Client: One residue stands out on this target's helical face: an aspartate that the starting binder meets with a lysine. The target is the plasmid stabilization protein from Microbacteriaceae, and the binder is a 69-residue minibinder.

Target sequence: MSRRVVPTARAREDVERAINHYASEGADLAALGFIDALADAHALLADHPSIGSTRLTAEVGLPEFRTLPLQRYPYLLVTADEADAVRIIRVLHTSRDIPAELRARS
Starting binder sequence: DLLEFIDEAEEKMAEIVKKFPGSGKIIELAKKALEGAKSPKDPKEALEVAQRFQRILSKIRILFKIVHD

Predicted structure:
Amino acid sequence: MSRRVVPTARAREDVERAINHYASEGADLAALGFIDALADAHALLADHPSIGSTRLTAEVGLPEFRTLPLQRYPYLLVTADEADAVRIIRVLHTSRDIPAELRARS
Amino acid sequence: DLLEFIDEAEEKMAEIVKKFPGSGKIIELAKKALEGAKSPKDPKEALEVAQRFQRILSKIRILFKIVHD
């Protein structure tokens, strides 16, 4: 049975920032494809709430979170399988220091 | 037909801006595609521009559903 998949306010901001980045660089097709990749990940999380790795998140003391790479794009979804929904916590570019991003409130 | 399309597109764009004010650059892409439809060089170009606009619009609606539902 599919689970609800719900982004946090911070994850929405991450997504908007990524899309605006591709669109501002004139990469219109890339911006549209990012939406498709995100839709694919959303569906995957709905069907497989515990998909992803705990390796990075356990390292920073957040074992309840998982990471899932976005297909085709250098982004990582940080997720949590919560009682009411699968939560998308962050959507972060892989060039960033992911452990530092998860520890910081930046 | 084209004029009716442009009128409907402008109404849809206004609705999207109300619902998704933080969508910035992706909305600008849709507006640019719509502007291209207003002054096509020939009917084939008009069709291509209209199809590009509809594709952008459909993606914006998918995004809204994901981030606001």

The aspartate is the target's D36, and the lysine is the binder's K59. What surrounds that pair?

Consultant: Mostly nonpolar surface. K59, on binder helix 3, forms a salt bridge with D36 and lies along the target's L32. Further along that helix, I62 and L63 cover the target's I35, L63 also reaches I19, I66 sits among L38, A39 and H42, and V67 meets R12. Binder helix 2 supplies K25 by the target's N20, A23 and S24, I26 by I19, and L29 by A23 and D28. Every structure and every outcome here is computed; binding changes are predicted, and none has been measured.

Client: The first variant makes two changes, K25E on helix 2 and V67M near the end of helix 3. How does it fare?

Consultant: It outperforms the parent sequence in silico and becomes the new parent. E25 keeps the backbone hydrogen bond to the target's N20 and the contact with S24, but leaves A23. V67 touches only R12, to which its backbone also hydrogen-bonds; M67 gives up that bond and spreads over the target's P7, R12 and V15. The longer nonpolar side chain probably helps by covering more surface, though the two changes can't be credited separately.

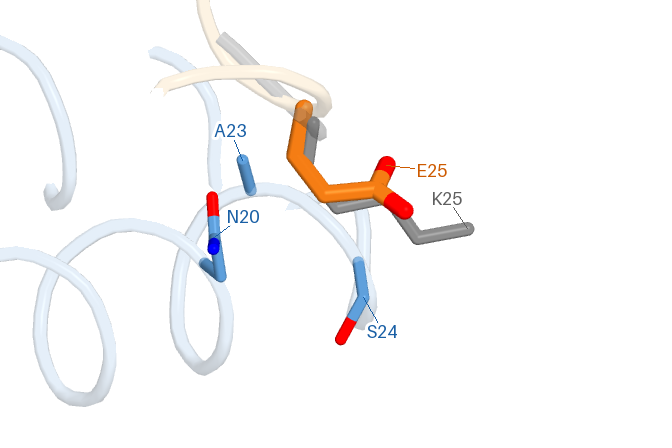
The K25E change in close-up, with the old side chain in gray, the new one in orange and the target's N20, A23 and S24 in blue. The close-ups each come from a single predicted structure, whose polar contacts are dashed; some don't hold up in repeat predictions, and the text doesn't count them.

Client: Next, G22R in the loop before helix 2, together with L29M on that helix. Does an arginine there find a partner?

Consultant: It finds two, yet the variant only draws level with the parent sequence, which stays in place. G22 offers just a backbone hydrogen bond to the target's N20, whereas R22 forms salt bridges with the target's E13 and E16. M29 touches A23 and L32 as well as the D28 that L29 already meets. The contacts don't explain why these additions bring no predicted gain.

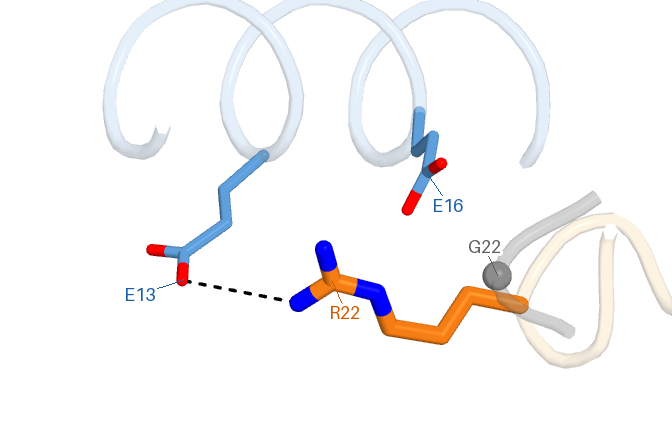
Close-up of G22R beside the target's E13 and E16.

Client: Now M67L, with D69M at the very end of the chain. What happens?

Consultant: Predicted binding is stronger, and this variant is the parent from here on. L67 still covers the target's R12 and V15 but lets go of P7. Residue 69 has no lasting contact with the target before or after. Two small contacts vanish elsewhere, G22's hydrogen bond to N20 and E25's touch on S24, so the contact list doesn't account for the gain.

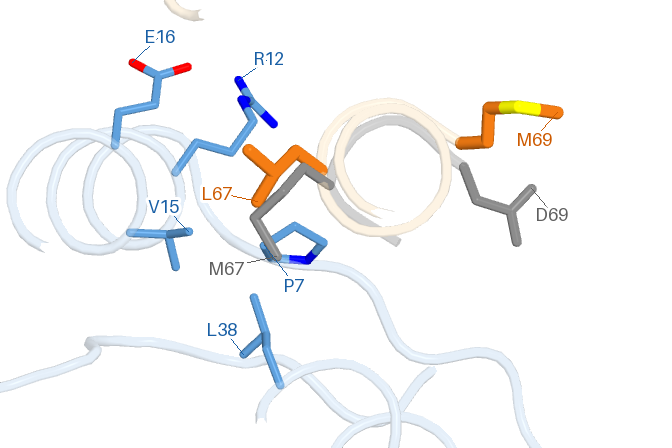
M67L and D69M, shown with the target's P7, R12, V15, E16 and L38.

Client: The following variant pairs I26L on helix 2 with L67A on helix 3. Where does it land?

Consultant: Far below the parent sequence in silico, so the parent is kept. I26 rests on the target's I19 and L67 on R12 and V15; the variant's own placement is too uncertain to read new contacts. Alanine is much smaller than leucine and may leave the R12 and V15 surface poorly covered, but this pair alone can't say which change does the damage.

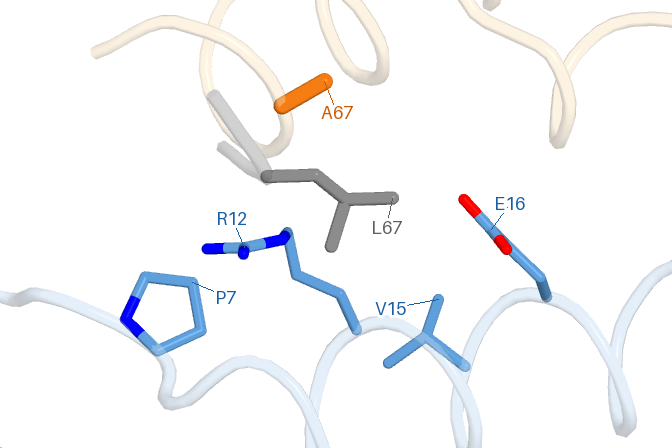
L67A laid onto the earlier design's pose, near the target's P7, R12, V15 and E16.

Client: What about S23L at the start of helix 2, combined with K59R opposite D36?

Consultant: No real change: the variant matches the parent sequence, which is retained. S23 has no lasting contact, while L23 reaches the target's I19. R59 keeps the salt bridge with D36 and the contacts with L32 and I35, as expected when one positive charge replaces another. The binder's H68 also gains a side-chain hydrogen bond to the backbone of the target's V5 and touches V6 and P7, while I62 loses I35.

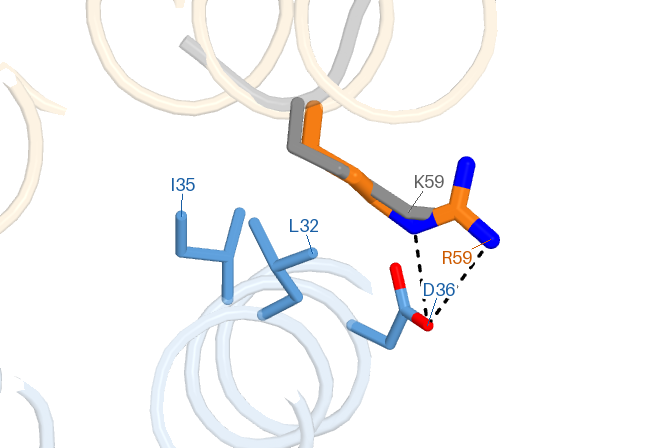
Close-up of K59R with the target's L32, I35 and D36.

Client: Then two modest trims of nonpolar side chains, L29I and L63V. Is the interface tolerant?

Consultant: Not of this pair. Predicted binding is far weaker, and the parent stands. L29 lies by the target's A23 and D28, and L63 bridges I19 and I35; no new contacts can be read reliably. Valine is shorter than leucine, so it may not fill the space between I19 and I35, though L29I shares the blame for now.

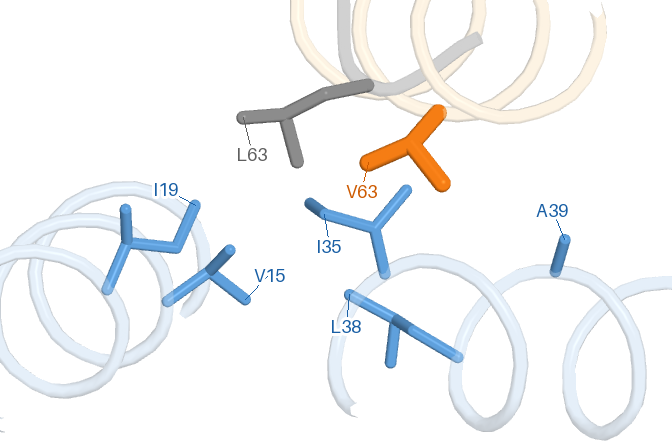
Close-up of L63V among the target's V15, I19, I35, L38 and A39.

Client: Here are three changes at once: L29F on helix 2, plus I56A and I66L on helix 3.

Consultant: The triple variant underperforms badly in silico and isn't carried forward. In the parent sequence L29 meets the target's A23 and D28, I56 grazes L32, and I66 sits against L38, A39 and H42. None of the replacements has a dependable modelled position. Alanine's small size could cost contact at L32, but the three changes can't be told apart.

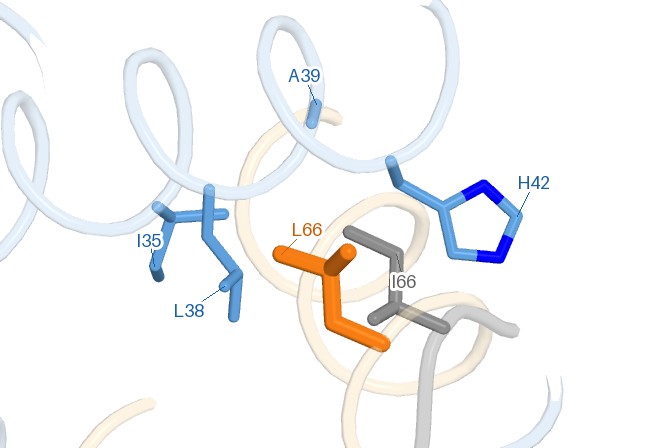
I66L laid onto the earlier design's pose, beside the target's I35, L38, A39 and H42.

Client: I66Y and L67K change neighbors near the end of helix 3. What is the result?

Consultant: A large predicted loss; the parent sequence remains. The parent has I66 on the target's L38, A39 and H42, and L67 on R12 and V15. The variant's contacts can't be trusted. One likely problem is K67, which brings a positive charge toward the target's own positive R12, though I66Y may contribute too.

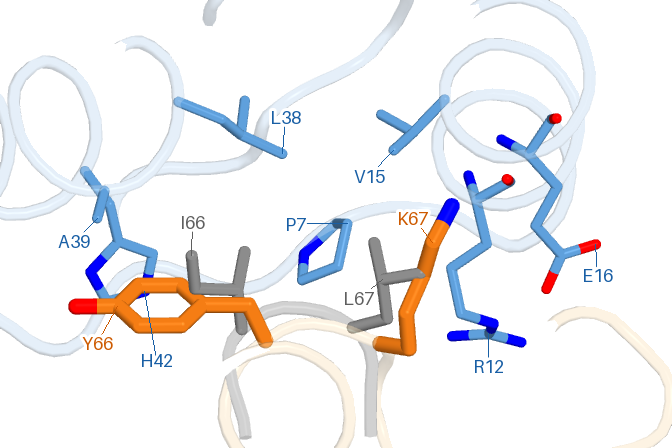
I66Y and L67K laid onto the earlier design's pose, with the target's P7, R12, V15, E16, L38, A39 and H42.

Client: Another triple: F20L in the loop, L29F on helix 2 and K59Y on helix 3.

Consultant: It falls far short of the parent sequence in silico, so nothing is adopted. F20 makes only slight contact with the target's E16, and L29 sits by A23 and D28. K59 holds D36 through its charge while covering L32 and I35. Tyrosine carries no positive charge to pair with D36, a plausible part of the loss, but no reliable placement exists and the changes arrive together.

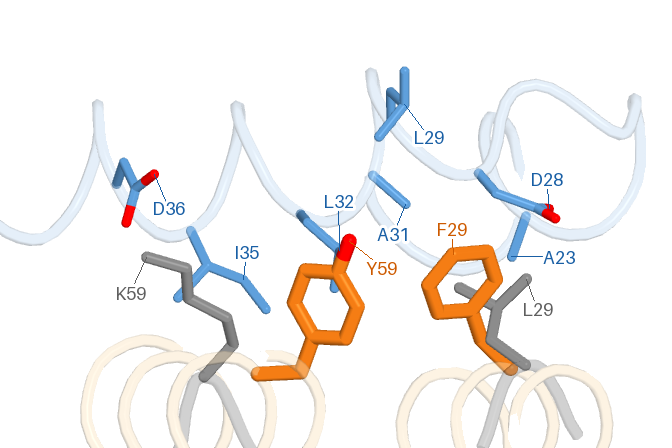
K59Y and L29F laid onto the earlier design's pose, near the target's A23, D28, L29, A31, L32, I35 and D36.

Client: How do three polar replacements do: E25Q, L29H and L63Q?

Consultant: Much worse than the parent sequence, which keeps its role. E25 touches the target's N20, L29 meets A23 and D28, and L63 lies between I19 and I35. The new contacts are unreadable. Glutamine is a poor match in polarity for two isoleucines, so L63Q is a reasonable suspect, not a proven one.

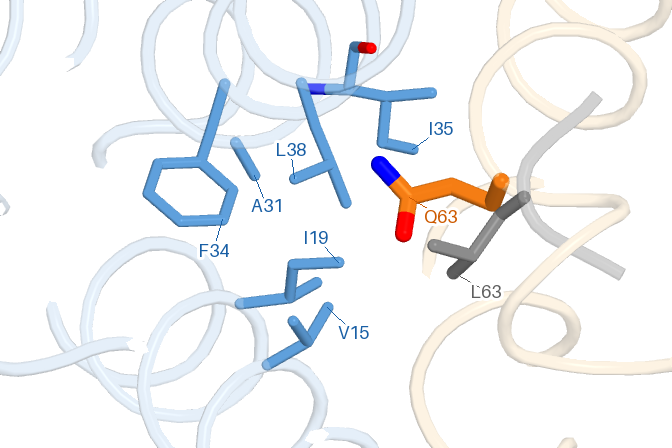
L63Q laid onto the earlier design's pose, among the target's V15, I19, A31, F34, I35 and L38.

Client: I56T comes with K59R, the arginine we've already met. Does it hold up?

Consultant: No, predicted binding drops sharply and the parent is unchanged. I56 lightly touches the target's L32; K59 covers L32 and I35 and pairs with D36. The new pose is unreliable. Since K59R matches the parent when paired with S23L, suspicion shifts to I56T, which swaps a nonpolar side chain for a smaller, polar one.

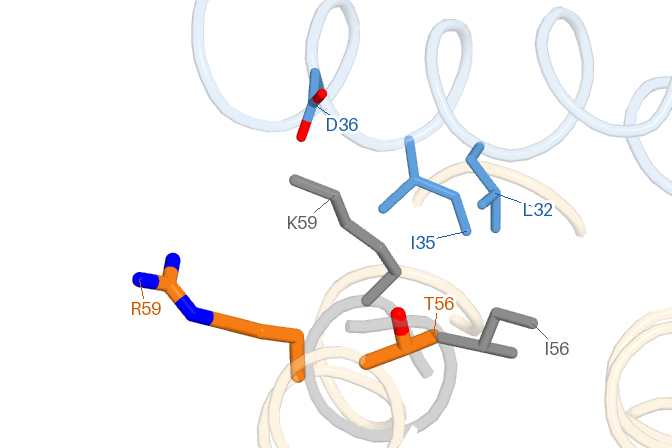
K59R and I56T laid onto the earlier design's pose, beside the target's L32, I35 and D36.

Client: Back to the end of helix 3, with I66Q and L67H.

Consultant: This variant is heavily outperformed by the parent sequence, which stays. What is at stake is I66's contact with the target's L38, A39 and H42, and L67's with R12 and V15; what replaces them can't be modelled with confidence. Both changes put polarity where nonpolar side chains sit, which may suit this surface poorly, but neither is isolated.

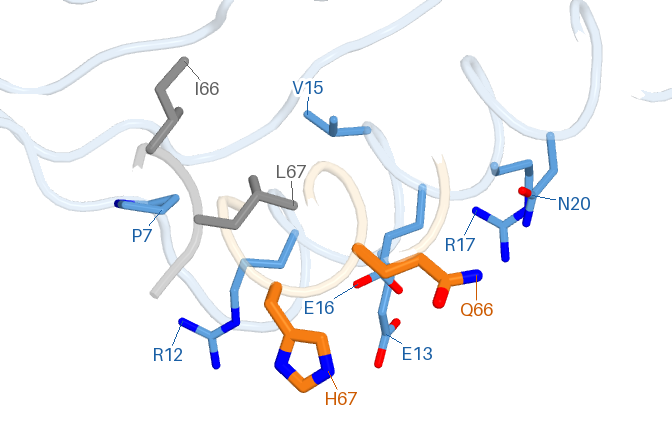
L67H and I66Q laid onto the earlier design's pose, with the target's P7, R12, E13, V15, E16, R17 and N20.

Client: The next variant carries E25T and I26L on helix 2, and M69N at the chain's end.

Consultant: It outperforms the parent sequence in silico and takes its place. T25 stays against the target's N20 and adds a hydrogen bond to it. L26 keeps I19 and also reaches I35. Residue 69 again lacks lasting contact. K32, unchanged, now forms a salt bridge with D28, while K59 leaves I35. The extra nonpolar reach of L26 may help, though credit is shared. I26L's presence here also makes L67A the likelier culprit in their earlier pairing.

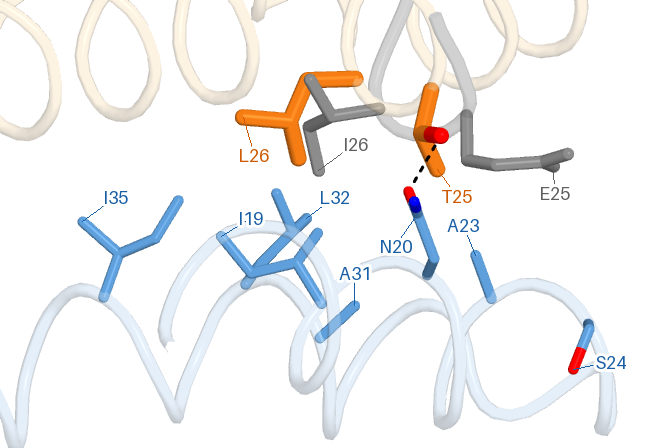
I26L and E25T in close-up, with the target's I19, N20, A23, S24, A31, L32 and I35.

Client: L67A returns, this time with G22K in the loop. Any different?

Consultant: Again far weaker predicted binding, and the parent holds. This pose is readable: A67 only brushes the target's P7 and R12 and loses V15, which fits its small size. K22 does no more than G22, a faint touch on E16. T25 gains I19 and K59 regains I35, but K32's salt bridge with D28, L63's contact with I19 and H68's with R12 all disappear.

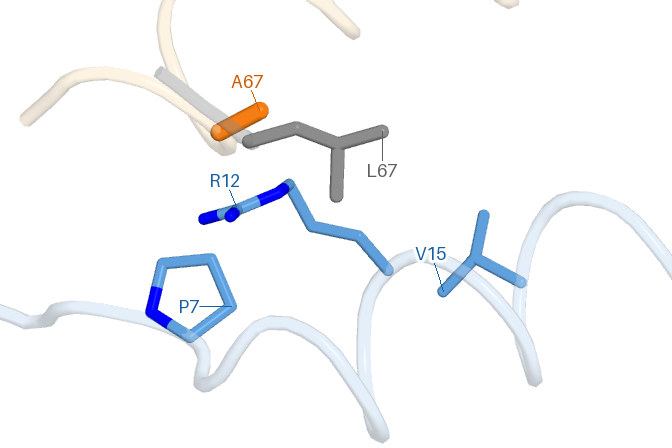
Close-up of L67A with the target's P7, R12 and V15.

Client: What if helix 2 takes L29Y while helix 3 takes I62L?

Consultant: The variant underperforms, plainly but less severely than the big failures, and is set aside. L29 touches only the target's D28; Y29 adds A23 and side-chain hydrogen bonds to the backbone of both. L62 keeps I35 and gains A39. The binder's R52 replaces K32 as D28's salt-bridge partner, and I56 loses L32. Tyrosine's bulk may disturb the fit, but the contacts give no clear answer.

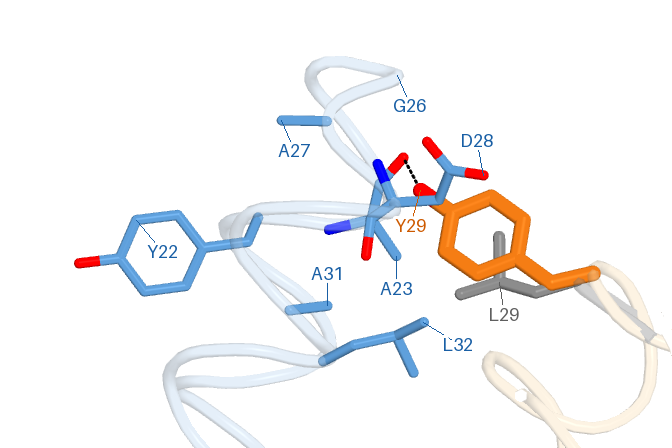
L29Y in close-up, near the target's Y22, A23, G26, A27, D28, A31 and L32.

Client: And L29I, K32N and K59R together?

Consultant: On a par with the parent sequence, so no replacement. I29 keeps the target's D28. N32, having no charge, loses the salt bridge with D28, while R59 keeps its own with D36 and the contact with L32, and adds I35. I62 drops I35 and H68 drops R12. Losing K32's charge pairing therefore carries no visible net cost in this combination.

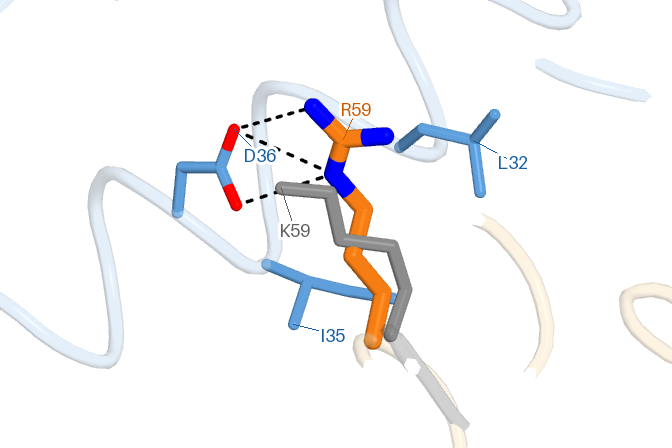
Close-up of K59R with the target's L32, I35 and D36.

Client: Now L29I with P43E, at a helix 3 position that doesn't touch the target.

Consultant: Predicted binding is stronger, and the variant becomes the parent sequence. I29 meets the target's L32 as well as D28. Position 43 makes no lasting contact either way; proline tends to disfavor helices, so glutamate may help the binder's own fold. K59 gains I35 as I62 loses it. The two changes aren't separated.

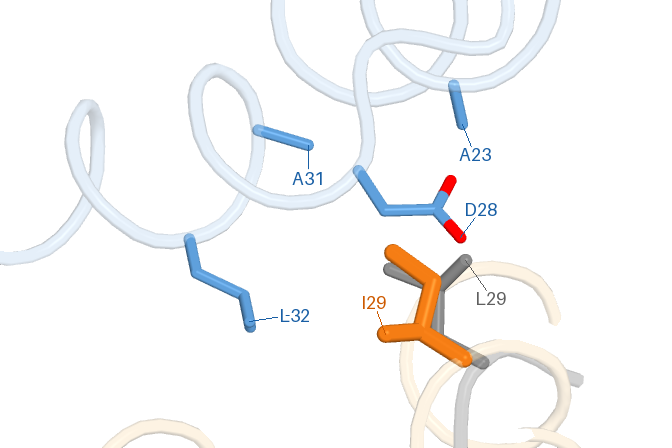
L29I in close-up, with the target's A23, D28, A31 and L32.

Client: So which sequence finishes best?

Consultant: That last parent, predicted to bind far better than the starting design:

Final binder sequence: DLLEFIDEAEEKMAEIVKKFPGSGTLIEIAKKALEGAKSPKDEKEALEVAQRFQRILSKIRILFKILHN

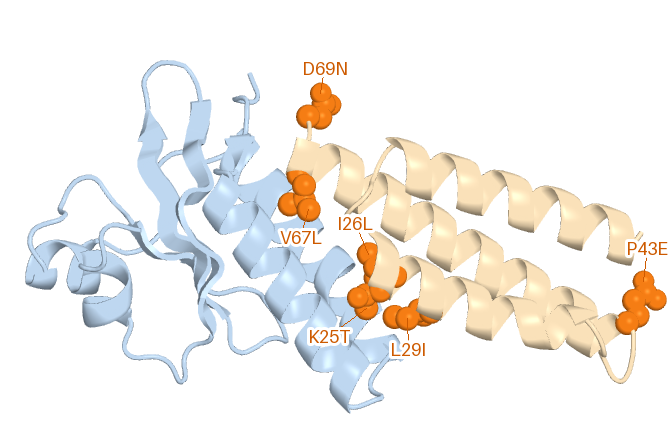
The whole final complex, with the target in pale blue, the binder in pale orange and side chains that differ from the start as orange spheres.

Client: What does this target want from a binder?

Consultant: The predictions favor a nonpolar stripe on helix 3 with a positive charge beside it. Position 67 wants a mid-sized nonpolar side chain against the target's R12 and V15: methionine and leucine appear in gains, while alanine fails with two different partners. Leucine at 63, facing I35, and isoleucine at 66, facing L38, A39 and H42, look worth keeping, since every replacement tried sits in a far weaker variant, always alongside other changes. Isoleucine at 56, by L32, carries the same hint.

Position 59 wants a positive charge for D36. Arginine can stand in for lysine; tyrosine appears only in a failed triple. On helix 2, threonine at 25 suits N20, leucine at 26 suits I19 and I35, and leucine or isoleucine at 29 suits D28 and its surroundings. Aromatic residues or histidine at 29 appear only in weaker variants, never alone. K32's salt bridge with D28 looks optional.

Avoid shrinking or adding polarity to the helix 3 stripe, and don't count contacts as proof: arginine at 22 gains two salt bridges without a predicted benefit.